Interviewer: The target is a DUF3221 domain-containing protein from Halobacillus, with the sequence: MKRALFFFLMILIFTACHPGQGEGGLLSKKQVLTIKPDADYIEMKDGAVYTHGVDWIEEKDYTKGERVGIVEEGMANHLPVGAELYTTKEPSGVLIAEYSGDTKRYLVAMGE

The starting binder is a nanobody, with the sequence: EVQLVESGGGLVQAGGSLRLSCVASGITDSYGRKAWYRQPPGNERDWVATIIQGFTVYADSVKGRFTVSRDNAKNTLYLQMNSLEPEDTATYYCWDGLYKIWGQGTLVTVSS

Backbone model:
Amino acid sequence: MKRALFFFLMILIFTACHPGQGEGGLLSKKQVLTIKPDADYIEMKDGAVYTHGVDWIEEKDYTKGERVGIVEEGMANHLPVGAELYTTKEPSGVLIAEYSGDTKRYLVAMGE
Amino acid sequence: EVQLVESGGGLVQAGGSLRLSCVASGITDSYGRKAWYRQPPGNERDWVATIIQGFTVYADSVKGRFTVSRDNAKNTLYLQMNSLEPEDTATYYCWDGLYKIWGQGTLVTVSS
Repeated sequence: MKRALFFFLMILIFTACHPGQGEGGLLSKKQVLTIKPDADYIEMKDGAVYTHGVDWIEEKDYTKGERVGIVEEGMANHLPVGAELYTTKEPSGVLIAEYSGDTKRYLVAMGE
Repeated sequence: EVQLVESGGGLVQAGGSLRLSCVASGITDSYGRKAWYRQPPGNERDWVATIIQGFTVYADSVKGRFTVSRDNAKNTLYLQMNSLEPEDTATYYCWDGLYKIWGQGTLVTVSS
């Protein structure tokens, strides 16, 4: 009886904590911050959350695309209000942020 | 007025393939988050796949069989469905995350 209850609880806990099962396969801001409490993030108006610090995107060549936004109050935790957000011309999940003569790359937070 | 119109649904035998289209009109930003959902008869709407800037993620039940792609020049989102199973029978809906709108749906029936 106790082993069966423990096994049942383990299954529930495991399934409830599975990353990438946020809305539409994207991680929510809450899920991102649960995984990494000090994540450097942007939350876009379409509900997508992007994070900085992904090594493999820093090594790729990207062509700056169209400006798709400017950071507004509450959108980001490290980028200043007024930072400009650009897509890439290449198909990617990357945003290029520009502010104060610097740039940073952000990758959409998806499961898997 | 912003609209999404799905097409390409129909009757297909198990093991067959279909390609669904979702044409967006009145949308000026074709790079935002978009998704496919489906509603099996008598059930709730389930997430199928998401695309954001060419990055894609799939529900486990369709991974390896379904492929999402986007043609930005035509403002069209595609869902290629291969190796269809009777459990894939549903009304398929396109969704746009920026405008938070749904299409009318297109019915897919997979016979055994």

Where do they meet?

Designer: Structures and outcomes alike are computed here, so a prediction, not an assay, settles each comparison. Numbering runs sequentially along each chain, with no antibody scheme.

The binder's Arg33, in CDR1, hydrogen-bonds to the backbone of target Glu23 and Asp46. Framework Trp47 and CDR2's Thr50 both bond to the backbone of target Gly24, in a glycine-rich loop. Further along CDR2, Gln53 rests on target Thr87, Phe55 covers target Gly93, Val108 and Met110, and Val57 also meets that methionine. In CDR3, Leu98 lies against target Lys45.

Interviewer: After mutating binder Arg33 to Glu, does binding go down?

Designer: Yes, predicted binding drops sharply, and no reliable pose emerges. Arginine bridges two target loops, bonding to the backbone at Glu23 and Asp46 while lying against Leu26. Glutamate's side chain cannot donate those bonds, and its negative charge is probably unwelcome between two acidic residues. The start remains the working design.

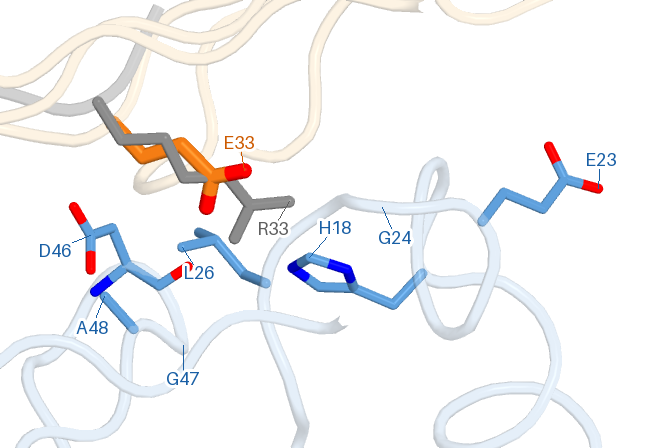
Binder Arg33 to Glu, with the old side chain in gray, the new one in orange, and target residues including Glu23, Leu26 and Asp46 in blue. The close-ups each come from a single predicted structure, whose polar contacts are dashed; the discussion ignores those that don't recur across predictions.

Interviewer: Do Val57 to Gly and Leu98 to Ser together weaken binding?

Designer: Yes, they are predicted to, and both are dropped. Glycine in CDR2 hardly reaches target Met110, and serine in CDR3 gives up target Lys45 and only grazes Asp46. Two nonpolar contacts shrink at once, so either could be responsible.

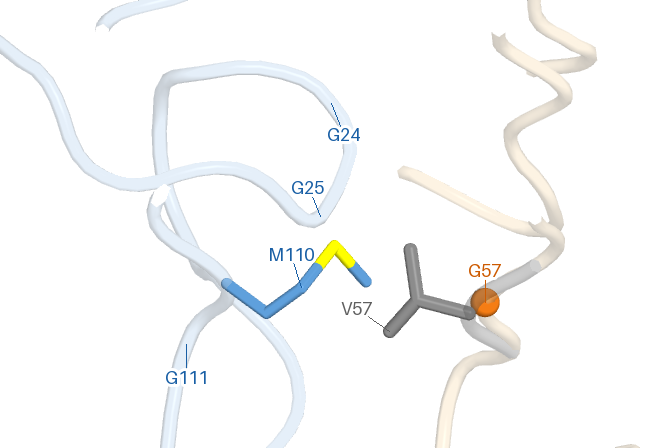
Binder Val57 to Gly, near target Gly24, Gly25 and Met110.

Interviewer: Following Gly32 to Leu, how does the mutant compare with the working design?

Designer: It is expected to bind comparably, so glycine stays. This CDR1 position goes from brushing target Asp46 to resting against it, and binder Tyr31 picks up target Val68. There is evidently room for a side chain, but added contact need not bring a gain.

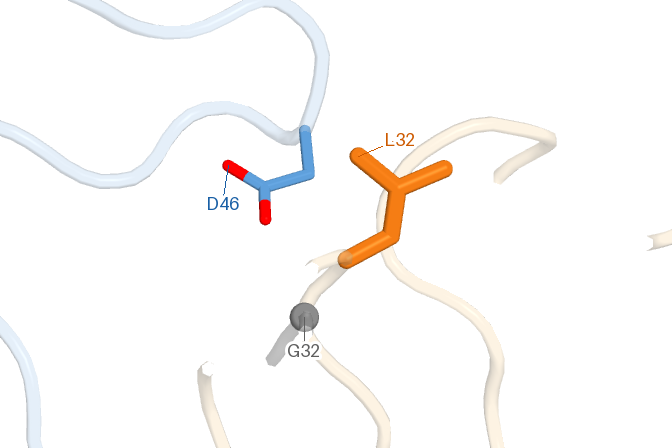
Binder Gly32 to Leu, beside target Asp46.

Interviewer: After Gly97 to Thr and Leu98 to Arg, does binding fall?

Designer: Yes, steeply in the prediction, and the mutant is set aside without a dependable pose. In the working design these CDR3 residues sit by target Lys45 and Asp46. Arginine would put a positive charge near that lysine, and threonine adds a branched side chain where there was none. Either might be the trouble.

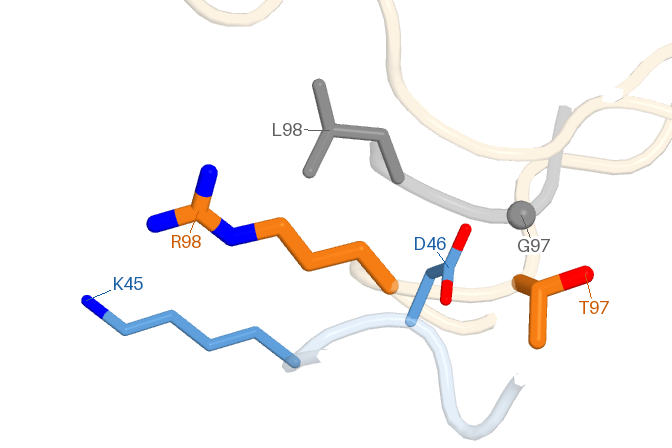
Binder Gly97 to Thr and Leu98 to Arg, with target Lys45 and Asp46.

Interviewer: Does combining Phe55 to Tyr, Thr56 to Ser and Gly97 to Leu weaken binding?

Designer: Yes, modelled binding is weaker, so none is kept. In CDR2, tyrosine covers the same target residues as phenylalanine, and position 56 has no lasting contact either way. Leu97 skims target Glu23, Leu26 and Asp46. Meanwhile binder Arg33 gains a salt bridge to Asp46 but loses Glu23, Leu26 and its own backbone's bond to Asp46. Leucine may be displacing the arginine, though the mutant doesn't isolate that.

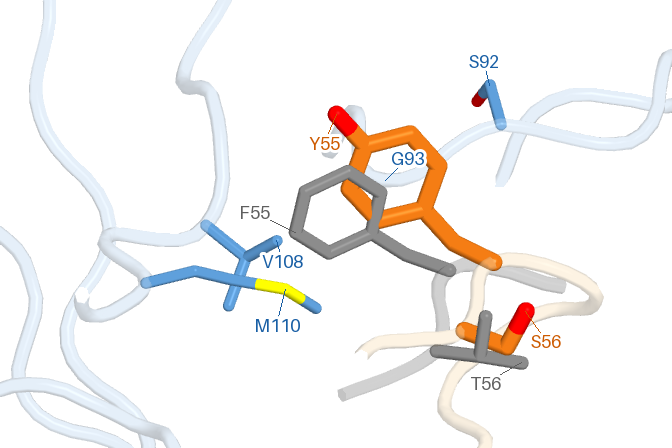
Binder Phe55 to Tyr and Thr56 to Ser, with target Gly93, Val108 and Met110.

Interviewer: With Thr50 to Leu and Leu98 to His, how does the binder compare?

Designer: It is predicted to bind worse, and the working design stands. Histidine still lies against target Lys45. Leucine at 50 reaches target Leu26 but has no hydroxyl for the bond to Gly24. The pose shifts, taking binder Trp47 off target Gly25 and binder Val57 off target Met110. New contacts elsewhere apparently fail to compensate.

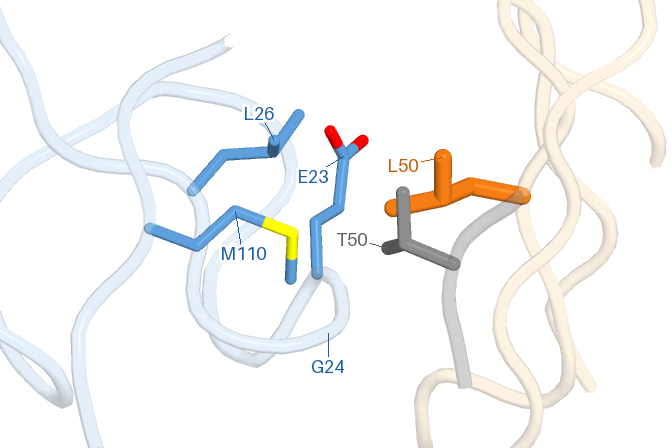
Binder Thr50 to Leu, near target Gly24 and Leu26.

Interviewer: After Gly97 to Ile alone, does binding go down?

Designer: Yes, computed binding falls a long way, with no trustworthy pose, so glycine stays. It makes only glancing contact with target Lys45 and Asp46, which suggests that its value lies in its small size or in the backbone shapes it allows CDR3.

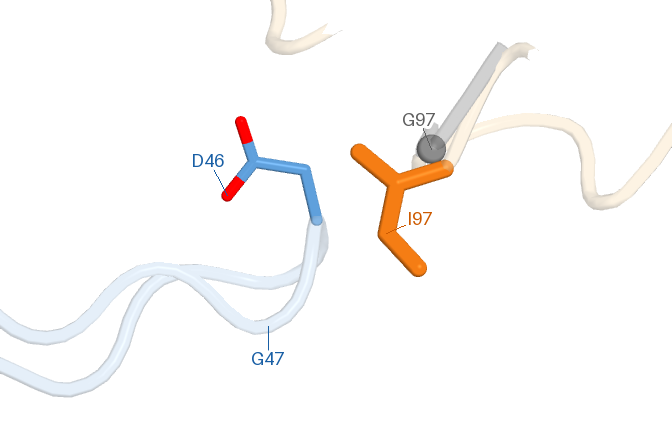
Binder Gly97 to Ile, laid onto the earlier design's pose beside target Asp46 and Gly47.

Interviewer: Does Gly32 to Lys weaken binding?

Designer: No, predicted binding looks unaffected, and the mutation isn't adopted. Although target Asp46 is nearby, the lysine finds no stable partner. Binder Arg33 stops resting on that aspartate, while a few contacts appear elsewhere. Placing opposite charges near each other doesn't guarantee a salt bridge.

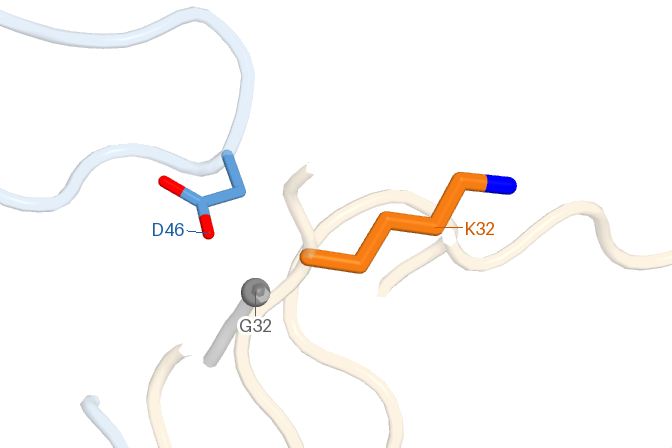
Binder Gly32 to Lys, with target Asp46.

Interviewer: Following Gly54 to Asp, Phe55 to Asp and Gly97 to Leu, how does the mutant compare?

Designer: It is expected to bind far worse and is discarded, with no credible pose to inspect. Plausibly, aspartate is a poor substitute for a ring on the target's nonpolar Val108 and Met110, and two new acids near target Glu90 add repulsion. Losing binder Gly97 may also contribute.

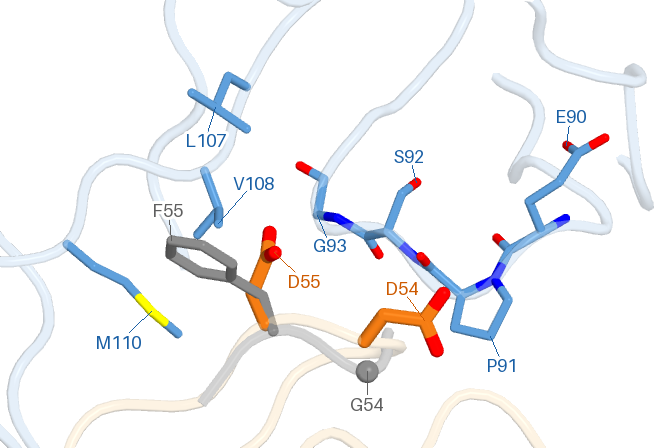
Binder Gly54 to Asp and Phe55 to Asp, laid onto the earlier design's pose near target Glu90, Pro91, Val108 and Met110.

Interviewer: After Gly32 to Met, does binding go down?

Designer: No, predicted binding goes up instead, and this becomes the working design. Methionine settles against target Asp46, which glycine only brushed, and binder Tyr31 gains target Val68 and Thr87. Leucine made similar contacts without a benefit, so contacts don't fully explain it. A flexible, unbranched, uncharged chain may simply fit better than leucine or lysine.

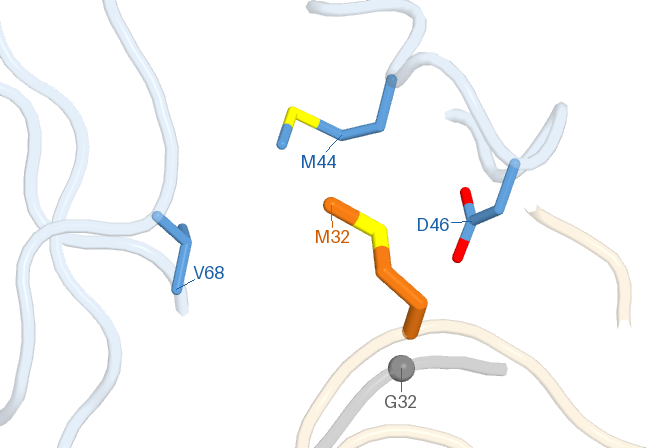
Binder Gly32 to Met, with target Met44, Asp46 and Val68.

Interviewer: Does Gly54 to Asn weaken binding?

Designer: No, it looks unchanged in the prediction, so the working design keeps glycine. Asparagine turns a faint touch on target Pro91 into real packing and bonds to the backbone of target Lys89. Perhaps giving up glycine's backbone freedom offsets those gains.

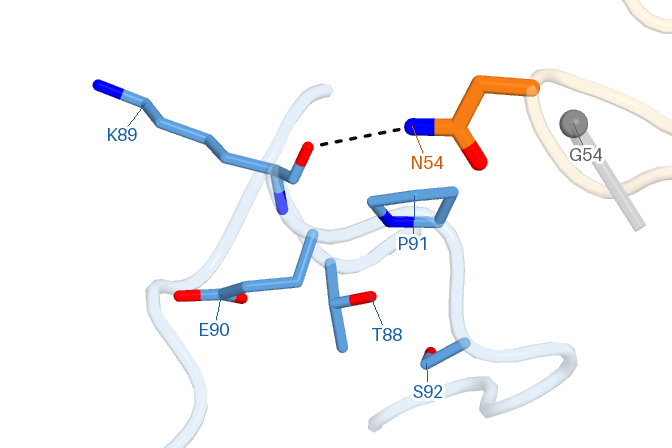
Binder Gly54 to Asn, beside the target loop from Thr88 to Ser92.

Interviewer: Following Arg33 to Lys, Ile52 to Val and Gly54 to Asn together, how does the binder compare?

Designer: It is predicted to bind better, and all three carry forward. Asn54 now bonds to the backbone of target Thr88, Lys89 and Glu90, a good use for an amide that both donates and accepts. Lys33 stays on target Asp46 with fewer contacts than arginine, Val52 touches the target only lightly, as isoleucine did, and binder Tyr31 gains a bond to target Glu66. Asparagine alone was neutral, so the smaller residues at 33 and 52 may help it seat, but their shares can't be separated.

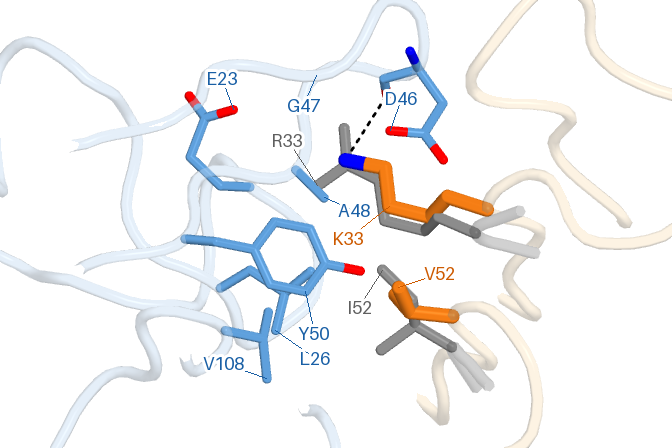
Binder Arg33 to Lys and Ile52 to Val, with target Glu23, Leu26, Asp46, Ala48 and Tyr50.

Interviewer: After Thr50 to Gly, does binding drop?

Designer: Yes, heavily in the prediction, so threonine stays. The bond to the backbone of target Gly24 disappears, and so do binder Asn54's bonds to the target loop around Lys89. With the earlier leucine mutant also losing ground, I infer that this hydroxyl helps position CDR2 as a whole.

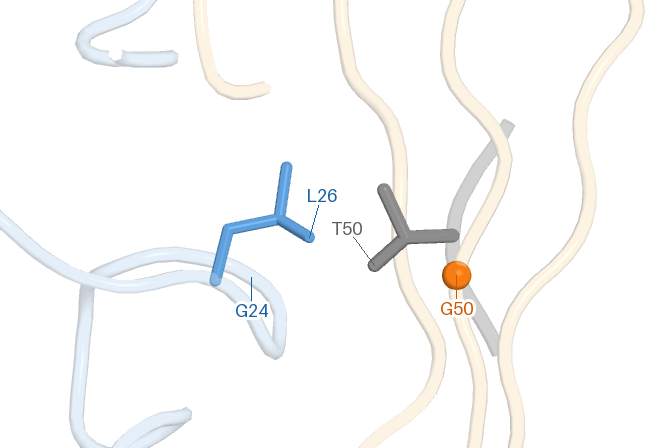
Binder Thr50 to Gly, near target Gly24 and Leu26.

Interviewer: Do Lys33 to Gly and Val52 to Ile weaken binding?

Designer: Yes, modelled binding is much weaker, and neither is kept. Glycine retains the backbone bond to target Asp46 but loses the packing against it, and binder Asn54 lets go of target Lys89. Isoleucine, like valine, makes only light contact. The missing lysine side chain is the likelier cause, though the return to isoleucine could matter too.

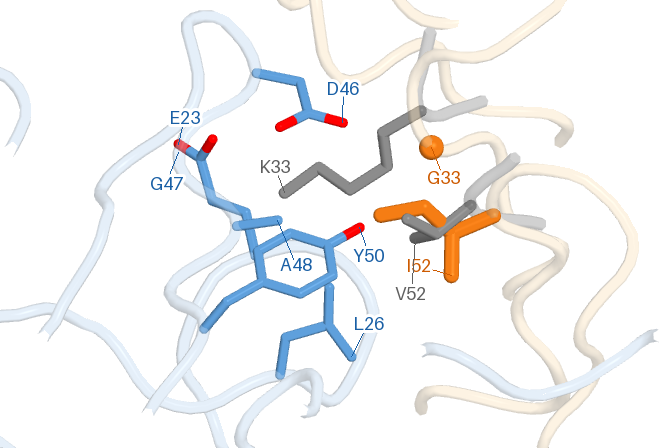
Binder Lys33 to Gly and Val52 to Ile, with target Leu26, Asp46, Ala48 and Tyr50.

Interviewer: With Asn54 to His, Phe55 to Leu and Gly97 to Asn, how does the mutant compare?

Designer: It is expected to bind worse, so the working design is unchanged. Histidine stays on target Pro91 but trades asparagine's bonds for a backbone bond with target Ser92. Leucine keeps target Gly93 and Met110 while losing Pro91, Ser92 and Val108. Asn97 adds a bond to target Asp46, apparently too little to offset the thinner CDR2 contact.

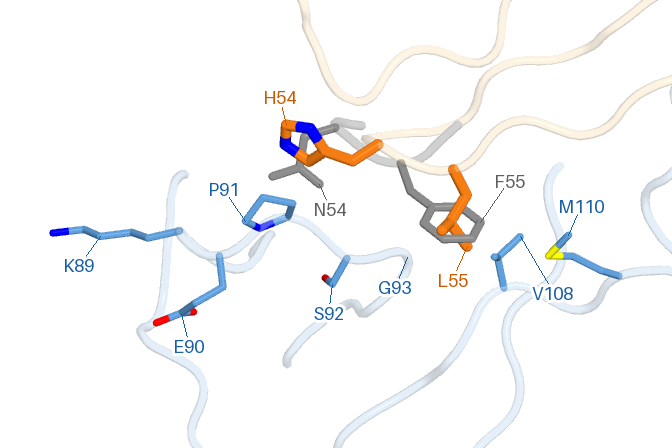
Binder Asn54 to His and Phe55 to Leu, with target Pro91, Ser92, Val108 and Met110.

Interviewer: After Ser30 to Lys and Gln53 to Ile, does binding go down?

Designer: No, computed binding rises, and both join the working design. In CDR1, serine had no steady partner, whereas lysine forms a salt bridge with target Glu66. In CDR2, isoleucine keeps glutamine's contact with target Thr87 and adds Val68, a natural match for a nonpolar side chain. Binder Asn54 loses its bond to target Lys89 along the way. Either mutation, or both, could supply the gain.

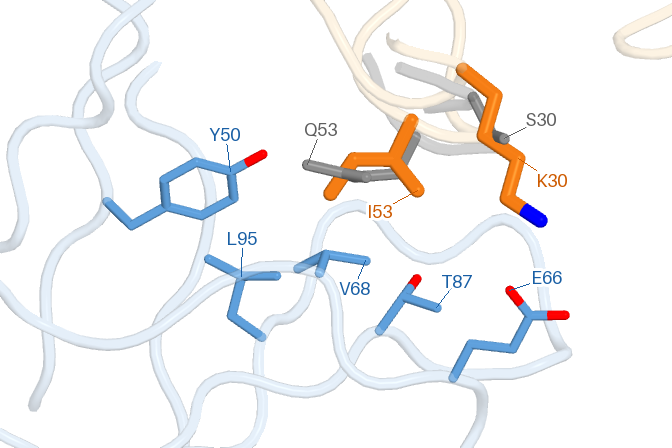
Binder Ser30 to Lys and Gln53 to Ile, with target Glu66, Val68 and Thr87.

Interviewer: Do Tyr31 to Arg, Met32 to Gln and Phe55 to Leu weaken binding?

Designer: Yes, they are predicted to, and none is retained. Arginine loses tyrosine's hold on target Glu66 and Val68 despite its complementary charge, and binder Lys30's salt bridge goes too. Glutamine scarcely reaches target Asp46, and leucine keeps only target Gly93 from the patch the ring covered. All three lose contact, so none can be singled out.

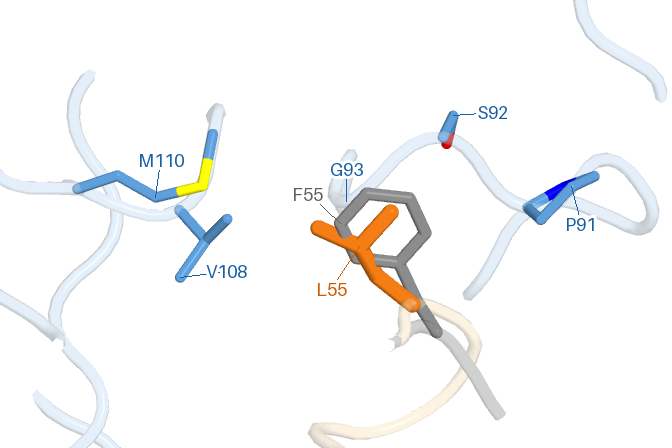
Binder Phe55 to Leu, with the old binder laid onto the new pose near target Pro91, Gly93, Val108 and Met110.

Interviewer: Which design comes out best overall?

Designer: The one carrying Ser30 to Lys, Gly32 to Met, Arg33 to Lys, Ile52 to Val, Gln53 to Ile and Gly54 to Asn. It is predicted to bind far better than the start, with a confidently modelled interface. Its sequence is: EVQLVESGGGLVQAGGSLRLSCVASGITDKYMKKAWYRQPPGNERDWVATIVINFTVYADSVKGRFTVSRDNAKNTLYLQMNSLEPEDTATYYCWDGLYKIWGQGTLVTVSS

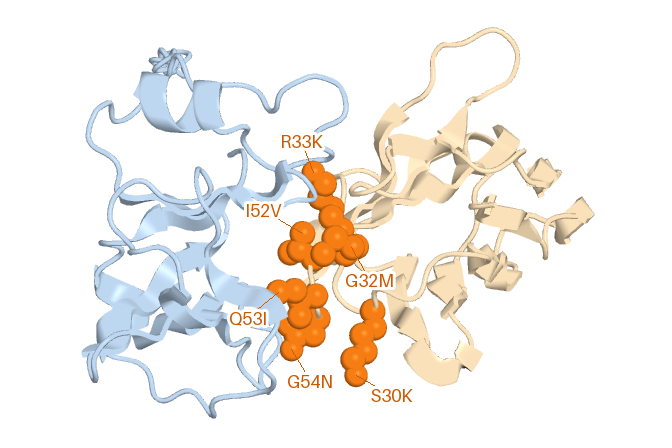
The whole final complex, with the target in pale blue, the binder in pale orange, and side chains that differ from the start as orange spheres.

Interviewer: So what does this target want from a binder?

Designer: The predictions favor a CDR1 that answers the target's acidic residues: lysine at 30 for Glu66, tyrosine at 31 for Glu66 and Val68, and methionine at 32 against Asp46. Position 33 suits a long, positive side chain, and in the final complex its lysine holds target Asp46 and forms a salt bridge with target Glu23.

They also favor hydrogen bonds to the target's loop backbones, from binder Tyr37, Trp47 and Thr50 to target Gly24, and from binder Asn54, accompanied by Lys33 and Val52, to target Thr88 and Glu90. Nonpolar side chains fill out the interface: isoleucine at 53 on target Val68 and Thr87, phenylalanine at 55 spanning target Pro91, Gly93, Val108 and Met110, valine at 57 on that methionine, and leucine at 98 along target Lys45.

The clearest things to avoid in the binder are an acid at 33, removing the threonine side chain at 50, and isoleucine at 97, where every mutant that replaces glycine fares worse. Glycine at 33 and losing the ring at 55 also look unfavorable, though that evidence comes only from combined mutations.